# Side-chain replacements in a nanobody designed against the flagellar protein FlhE

The target is FlhE from Halomonadaceae: MPSVMVAMSDRTSSSQAITPPTGVPLRNAVLSRIQWRFESPPGTPVNAWLCHPERCVALSGMRGSTTALSGMLASAPLYFRFTLQPGQRPVRVQGLQVIVNYQ

The starting nanobody, numbered sequentially rather than by an antibody scheme, is: DVQLVESGGGLVQPGGSLRLSCAASGFTISNAVLGWFRQAPGKEREFIGAIHVKLDVIFYAVSEKGRFTISRDNSKNTLYLQMNSLRPEDTAVYYCAAIDLLRPKTPRFEYWGQGTLVTVSS

In silico complex, binder last:
Amino acid sequence: MPSVMVAMSDRTSSSQAITPPTGVPLRNAVLSRIQWRFESPPGTPVNAWLCHPERCVALSGMRGSTTALSGMLASAPLYFRFTLQPGQRPVRVQGLQVIVNYQ
Amino acid sequence: DVQLVESGGGLVQPGGSLRLSCAASGFTISNAVLGWFRQAPGKEREFIGAIHVKLDVIFYAVSEKGRFTISRDNSKNTLYLQMNSLRPEDTAVYYCAAIDLLRPKTPRFEYWGQGTLVTVSS
């Protein structure tokens, strides 16, 4: 995924939206467990969320998994959001990866 | 002249592992969604999972994600399926398929390989 320049503490910077291509056979599938990761330079933590149109989940660290979006519609877009911590200089977040499981 | 060629199938004992490859030609996988499907005799074709290569997003449609892992190597223009802890019910012809995101067509899996047979026999 493209990197995200995180320049503001009072505005979110969003990743490119992750949507399943129409050709992926989802039928009425819902989300299950989602694995995620990103990278920021050492000593430059960012506030991060993984978002669905209905809910955002706060992310701890630079990798993990969540079931907090389970049961939400799989065809809807997912994206990361980031903000700087107070007093932090702009940082580029890179290495964005998501593994989406459907049920 | 888009082509997908699967390889790596064969006979394996239950509990064994296989790694399937899908070599693509006629397009660059970095601009594609690539998928794995399988079809057991007498059954409908089953979706296993797919990868949006540019976004590095993987989708798994079955709970077997713990046994099956999708990956790729852009420099070799190749998709992989690592299958572990194989069971007799995994016996099927395995297909790779592609959606080329740069061509003006319906976003369906339009390009298919000929398949590679995996037989898991006790």

All structures and binding outcomes described here are predictions, unsupported by any experimental measurement.

## 1. L55F

The CDR2 replacement L55F is expected to reduce affinity. Binder Leu55 rests against target Met1, and their backbones share a hydrogen bond. The mutant cannot be placed reliably on FlhE, so the fate of these contacts is unknown.

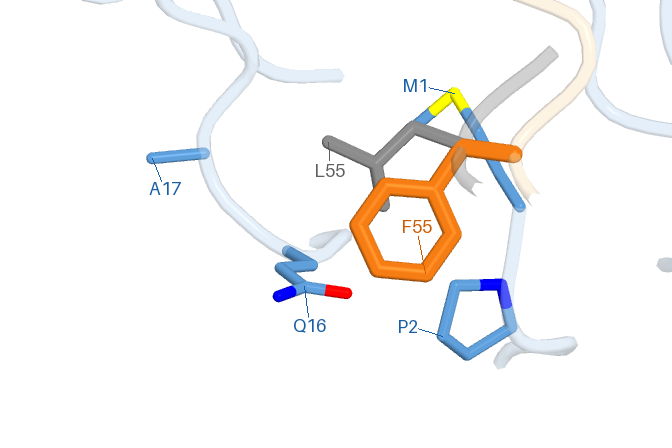
L55F near target Met1, Pro2 and Gln16, with the old side chain gray, the new one orange and target residues blue. Throughout, dashed lines are the polar contacts of just the one model drawn; a bond that most other predictions lack is treated as absent in the text.

## 2. R108K

R108K, in CDR3, leaves predicted affinity essentially unchanged. Arginine and lysine both carry a positive charge, and both only graze target Gly23. A new contact between binder Val62 and target Asn101 brings no evident benefit, and the parent sequence is retained.

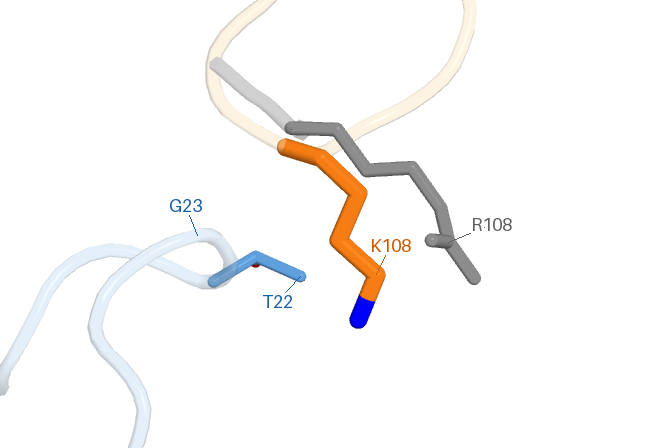
R108K beside target Thr22 and Gly23.

## 3. I99L

The predicted effect of I99L, also in CDR3, is negative. Binder Ile99 scarcely reaches target Gly23, yet its isomer leaves the binding mode uncertain. So marginal a contact does not explain the loss.

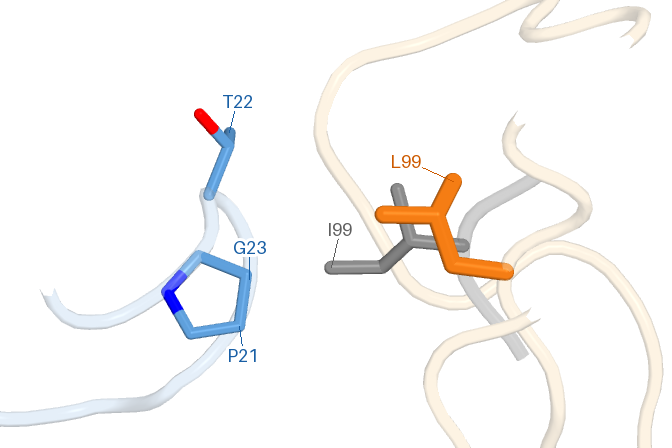
I99L with target Pro21, Thr22 and Gly23.

## 4. V33I/L55Y/D56Q

V33I/L55Y/D56Q gives a large predicted loss. In the parent sequence, Val33 of CDR1 lies against target Pro21, Leu55 meets target Met1, and Asp56 hydrogen-bonds to target Gln97. Every side chain grows and a negative charge disappears, but without a dependable model neither crowding nor altered polarity can be singled out.

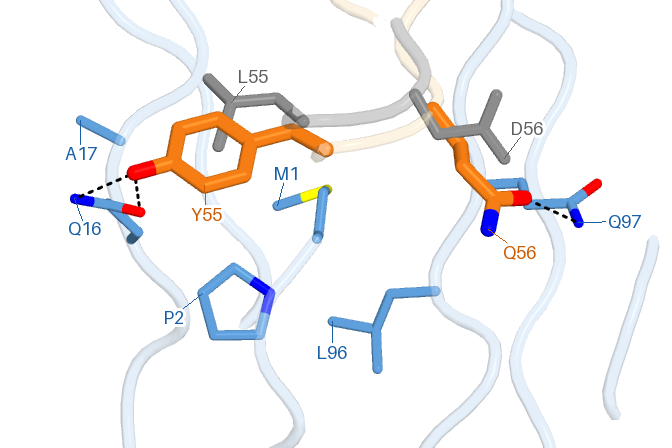
L55Y/D56Q near target Met1, Gln16 and Gln97.

## 5. R108H

The R108H mutant is expected to be a much weaker binder. Binder Arg108 only brushes target Gly23, and the mutant has no well-defined placement, so contacts offer little explanation. Since lysine is tolerated, this position may prefer a long, flexible, positively charged side chain.

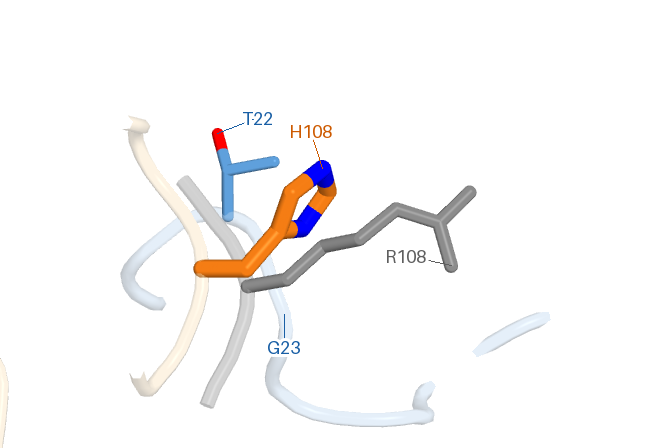
R108H next to target Thr22 and Gly23.

## 6. A50K/L55M/F59M

A50K/L55M/F59M comes out far behind in the prediction and yields no trustworthy complex. Binder Phe59 normally contacts both the target loop from Thr19 to Pro21 and the target strand at Val100 and Tyr102. Losing its ring may be costly, although the mutant also introduces a charge near target Val24 and alters the side chain against target Met1.

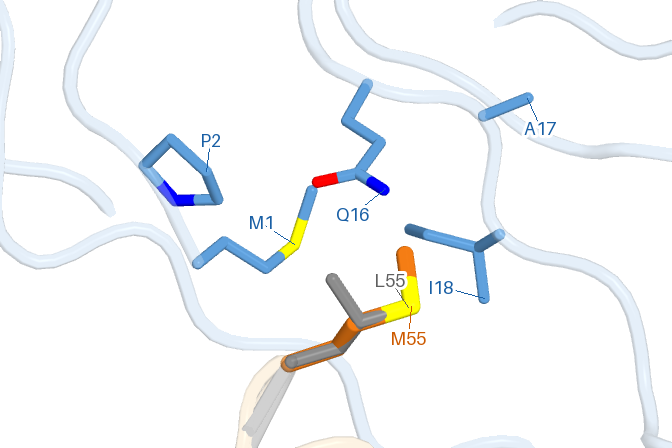
L55M, overlaid on the parent pose, near target Met1, Gln16 and Ile18.

## 7. L55Y/F59V/I99L

L55Y/F59V/I99L is expected to reduce affinity sharply, and its binding mode is unresolved. Valine is probably too short to span target Pro21 and Tyr102 as binder Phe59 does. However, I99L is already unfavorable alone, and the tyrosine near target Met1 may contribute too.

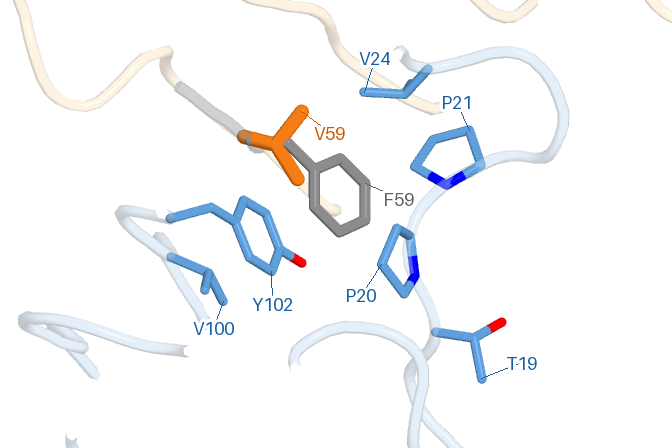
F59V among target Pro20, Pro21, Val100 and Tyr102.

## 8. P107G

For P107G, in CDR3, the predicted effect is neutral. Glycine gives up the proline's packing against target Thr22 but keeps the backbone hydrogen bond with target Gly23, while binder Ile58 loses contact with target Ile99. The ring thus appears dispensable, though the replacement is not adopted.

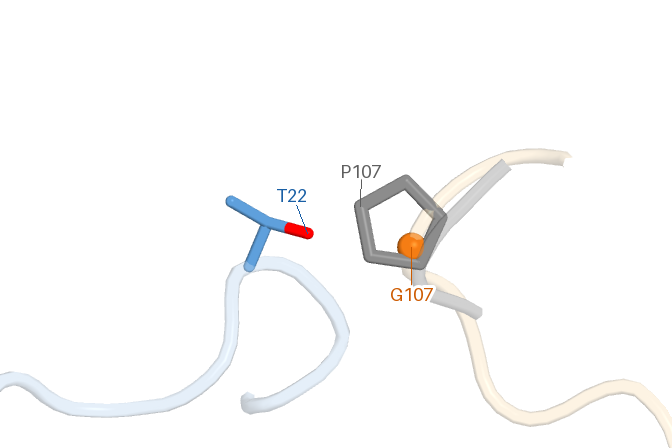
P107G beside target Thr22.

## 9. V33L/K54E/I99L

A large predicted loss follows V33L/K54E/I99L. The mutant enlarges the side chain against target Pro21, reverses a charge at the fringe of target Met1 and repeats the unfavorable I99L. No reliable structure emerges to distinguish their effects.

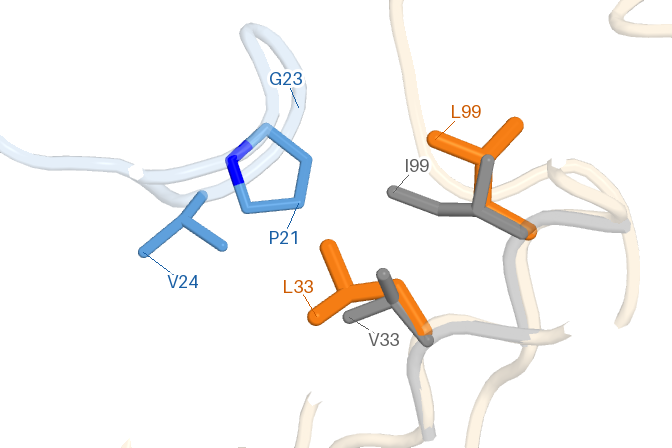
V33L/I99L, superimposed on the parent pose, with target Pro21, Gly23 and Val24.

## 10. V57N/F59I

The predicted effect of V57N/F59I is strongly negative. Binder Val57 makes a nonpolar contact with target Ile18, for which asparagine is poorly suited, and isoleucine lacks the broad aromatic face of binder Phe59. Poorer hydrophobic packing is a plausible cause, although the mutant's position on the target is uncertain.

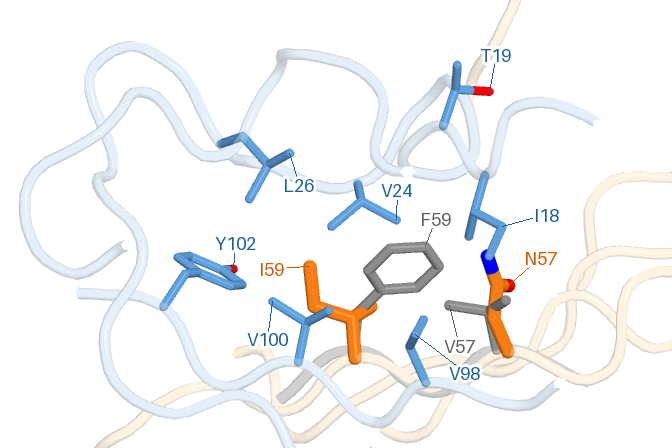
V57N/F59I with target Ile18, Val98, Val100 and Tyr102.

## 11. H52N/P104R/P107D

H52N/P104R/P107D is expected to enhance affinity and becomes the parent sequence. Binder Asp107 preserves the proline's packing with target Thr22 and its backbone bond to target Gly23. Binder Asn52 loses the histidine's faint contact with target Pro21, and position 104 has no persistent target partner before or after. These contacts do not account for the gain, which cannot be assigned to any one replacement.

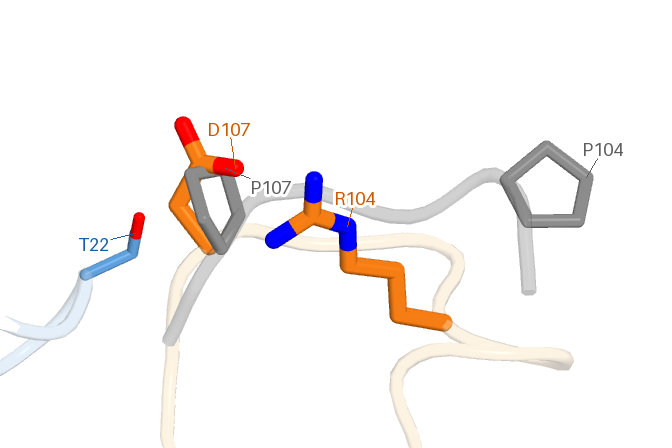
P104R/P107D near target Thr22.

## 12. A50Y

A50Y, in CDR2, brings a predicted gain and is carried forward. Whereas alanine makes no lasting contact, tyrosine reaches target Pro20, Pro21 and Val24. Aromatic rings pack well against prolines, which probably helps here. Binder Ile99 and Asp107 also gain contact with target Pro21, and Asp107 hydrogen-bonds to the backbone of target Thr22.

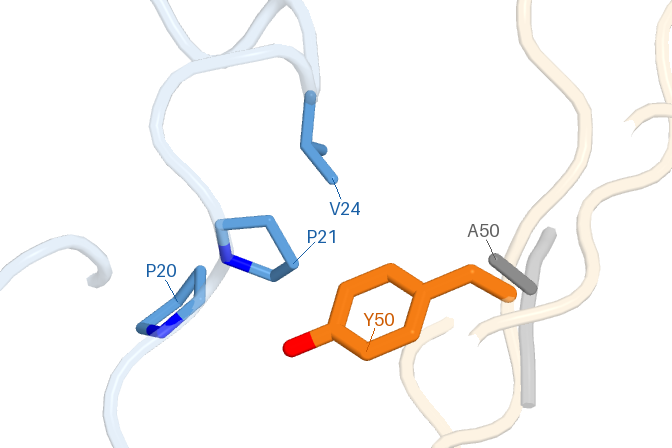
A50Y with target Pro20, Pro21 and Val24.

## 13. Y50A/L55R

Y50A/L55R comes out far ahead in the prediction and is the new parent sequence. Binder position 55 exchanges packing against target Gln16 for a hydrogen bond from its backbone to target Gln97, which binder Asp56 releases. The restored Ala50 touches only target Pro21, a residue that binder Val57 and Phe59 now reach as Val33 withdraws. Val57 also meets target Val98.

This sequence differs from mutant 11 only by L55R, so arginine accounts for the advantage over that design. Because its bond uses the backbone, it may act by reseating CDR2 rather than by pairing charges.

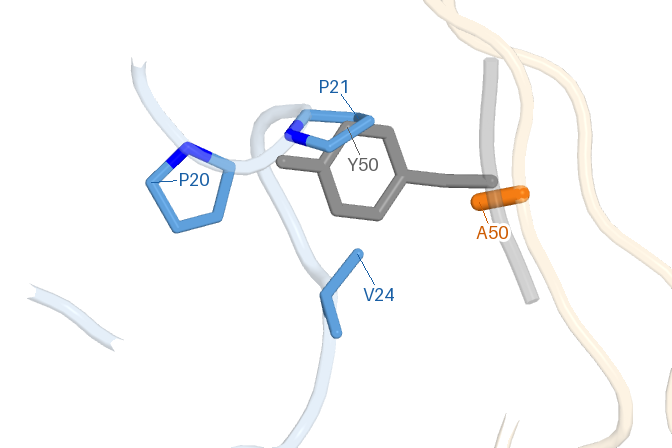
Y50A with target Pro20, Pro21 and Val24.

## 14. K54V/D56Y/D107G

K54V/D56Y/D107G is expected to reduce affinity greatly. In the parent sequence, Asp56 touches target Pro2 and forms a backbone hydrogen bond with target Val98, whereas tyrosine merely leans on target Gln97. Binder Gly107 loses the bond to target Gly23, and Val54 loses the lysine's slight contacts. The interface may therefore loosen at CDR2 and CDR3 together.

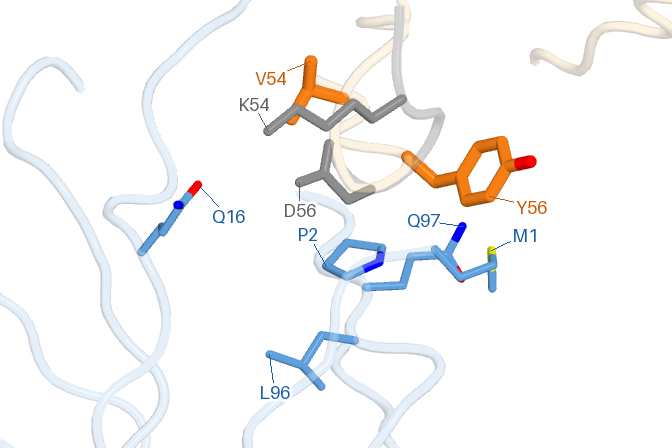
K54V/D56Y near target Met1, Pro2, Gln16 and Gln97.

## 15. A50L/D56Y

The A50L/D56Y mutant is expected to be a far weaker binder, and it cannot be positioned with confidence. Binder position 50, facing target Pro21, accepts tyrosine in an earlier background, so bulk there is not an obvious cause. Suspicion falls more on D56Y and the backbone bond to target Val98, though neither replacement is isolated.

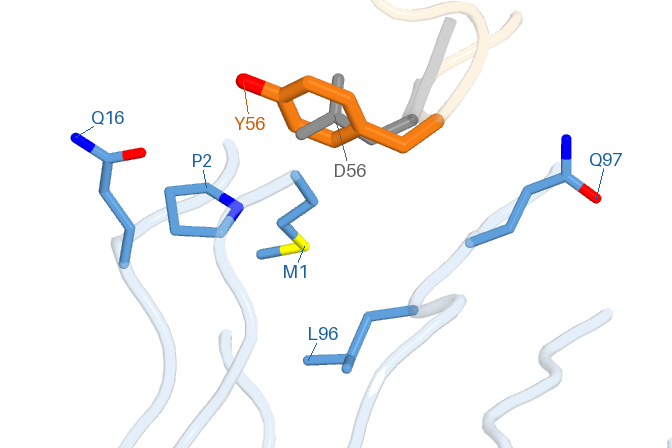
D56Y beside target Pro2, Leu96 and Gln97.

## 16. R55M/F109T

R55M/F109T produces a predicted loss, and the nanobody shifts on the target. Binder Met55 turns to target Met1 and Gln16, while Asp56 trades its backbone bond with target Val98 for a return to Gln97. In CDR3, threonine fails to keep the contact of Phe109 with target Gly23. Binder Phe47 and Val57 also lose target Tyr102 and Pro21, respectively. Either replacement could drive the rearrangement.

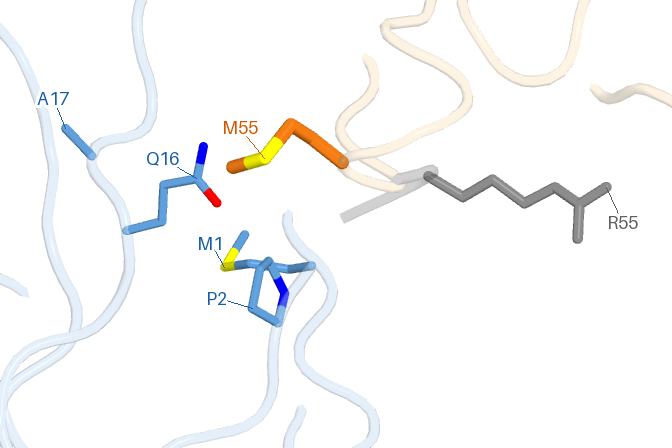
R55M near target Met1, Pro2 and Gln16, with the parent binder overlaid on the new pose.

## 17. R55W/D56L/I58V

R55W/D56L/I58V falls far behind in the prediction. Binder Val58 keeps the isoleucine's backbone bonds with target Val98 and Val100 and its packing on target Ile99. Binder Trp55 instead settles against target Pro2 and Gln16, and Leu56 against target Gln97. Both of these positions lose their backbone hydrogen bonds, making them the likelier source of the loss.

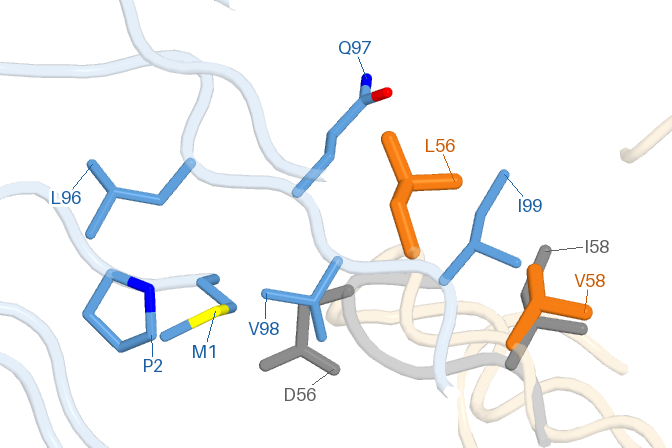
D56L/I58V with target Gln97, Val98 and Ile99.

## 18. A32G/D56N/D107G

For A32G/D56N/D107G, the predicted effect is strongly negative. Binder position 32 has no stable target contact, and Gly107 keeps the bond to target Gly23, so attention turns to CDR2. There Asn56 loses the bond to target Val98, Arg55 moves from target Gln97 to Met1 and Ala17, and Val57 leaves target Pro21 and Val98. Asparagine is close to aspartate in size, which suggests, without proving, that the negative charge matters.

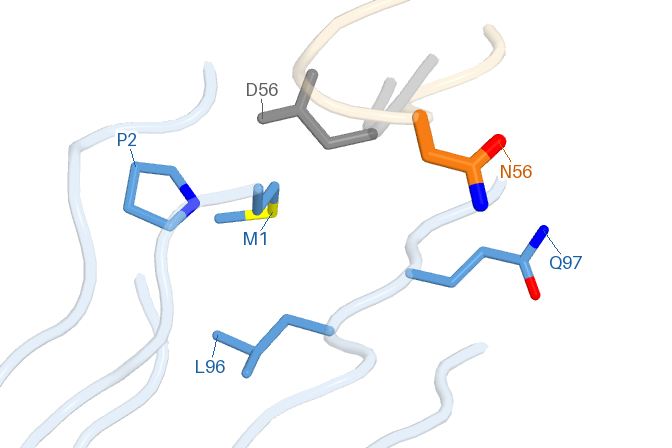
D56N near target Met1, Pro2 and Gln97.

## 19. D56V/V57L

D56V/V57L results in a large predicted loss. Binder Val56 rests on target Gln97 without bonding to Val98, and Leu57 keeps target Ile18 but loses Pro21 and Val98. Binder Arg55 also gives up its bond to target Gln97, and Phe59 its contact with target Val24. The resemblance to other Asp56 mutants implicates that position, although leucine may also fit poorly.

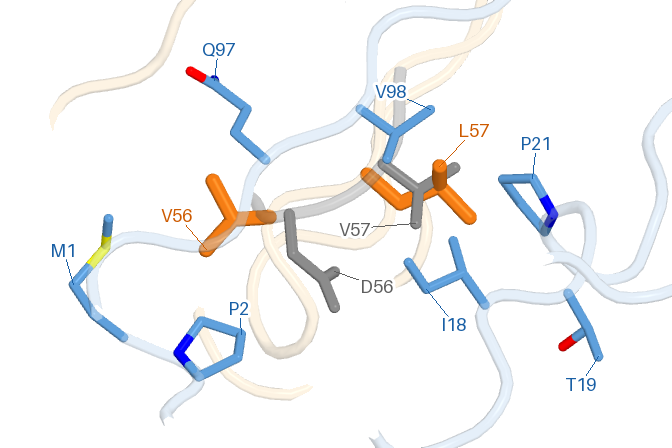
D56V/V57L among target Ile18, Pro21, Gln97 and Val98.

## The resulting design and the preferences of FlhE

The best design is mutant 13, which carries H52N/L55R/P104R/P107D and is expected to be a much stronger binder than the starting nanobody. Its sequence is: DVQLVESGGGLVQPGGSLRLSCAASGFTISNAVLGWFRQAPGKEREFIGAINVKRDVIFYAVSEKGRFTISRDNSKNTLYLQMNSLRPEDTAVYYCAAIDLLRRKTDRFEYWGQGTLVTVSS

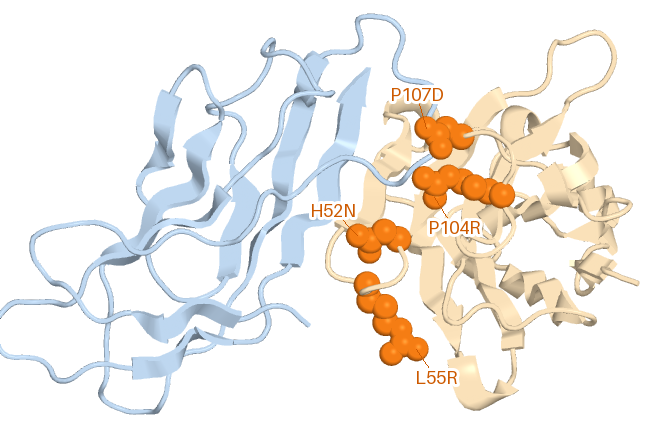
The final complex, with FlhE pale blue, the nanobody pale orange and side chains that differ from the start as orange spheres.

In this confidently modelled complex, CDR2 and the adjoining framework pair with a target strand. Binder Asp56, Ile58, Tyr60 and Val62 form backbone hydrogen bonds along target Val98, Val100 and Tyr102. The predictions favor arginine at binder position 55 and aspartate at 56, apparently because they support this pairing. Every mutant lacking Asp56 shows a large predicted loss, although each carries other replacements.

Beside the strand, the predictions favor nonpolar packing against the target loop from Ile18 to Leu26. A compact valine suits binder position 57, while aromatic Phe47 and Phe59 connect the loop to target Tyr102. Alanine suffices at binder position 50, where tyrosine helps in one background but is untested alongside Arg55.

In CDR3, the backbone at position 107 can bond to target Gly23 with proline, glycine or aspartate, and Phe109 packs against the same residue. The predictions favor keeping isoleucine at binder position 99 and arginine or lysine at 108, despite their sparse contacts. On the less direct evidence of combined mutants, they also argue against removing the charge at 56, making 57 polar or larger, and giving up the aromatic ring at 59.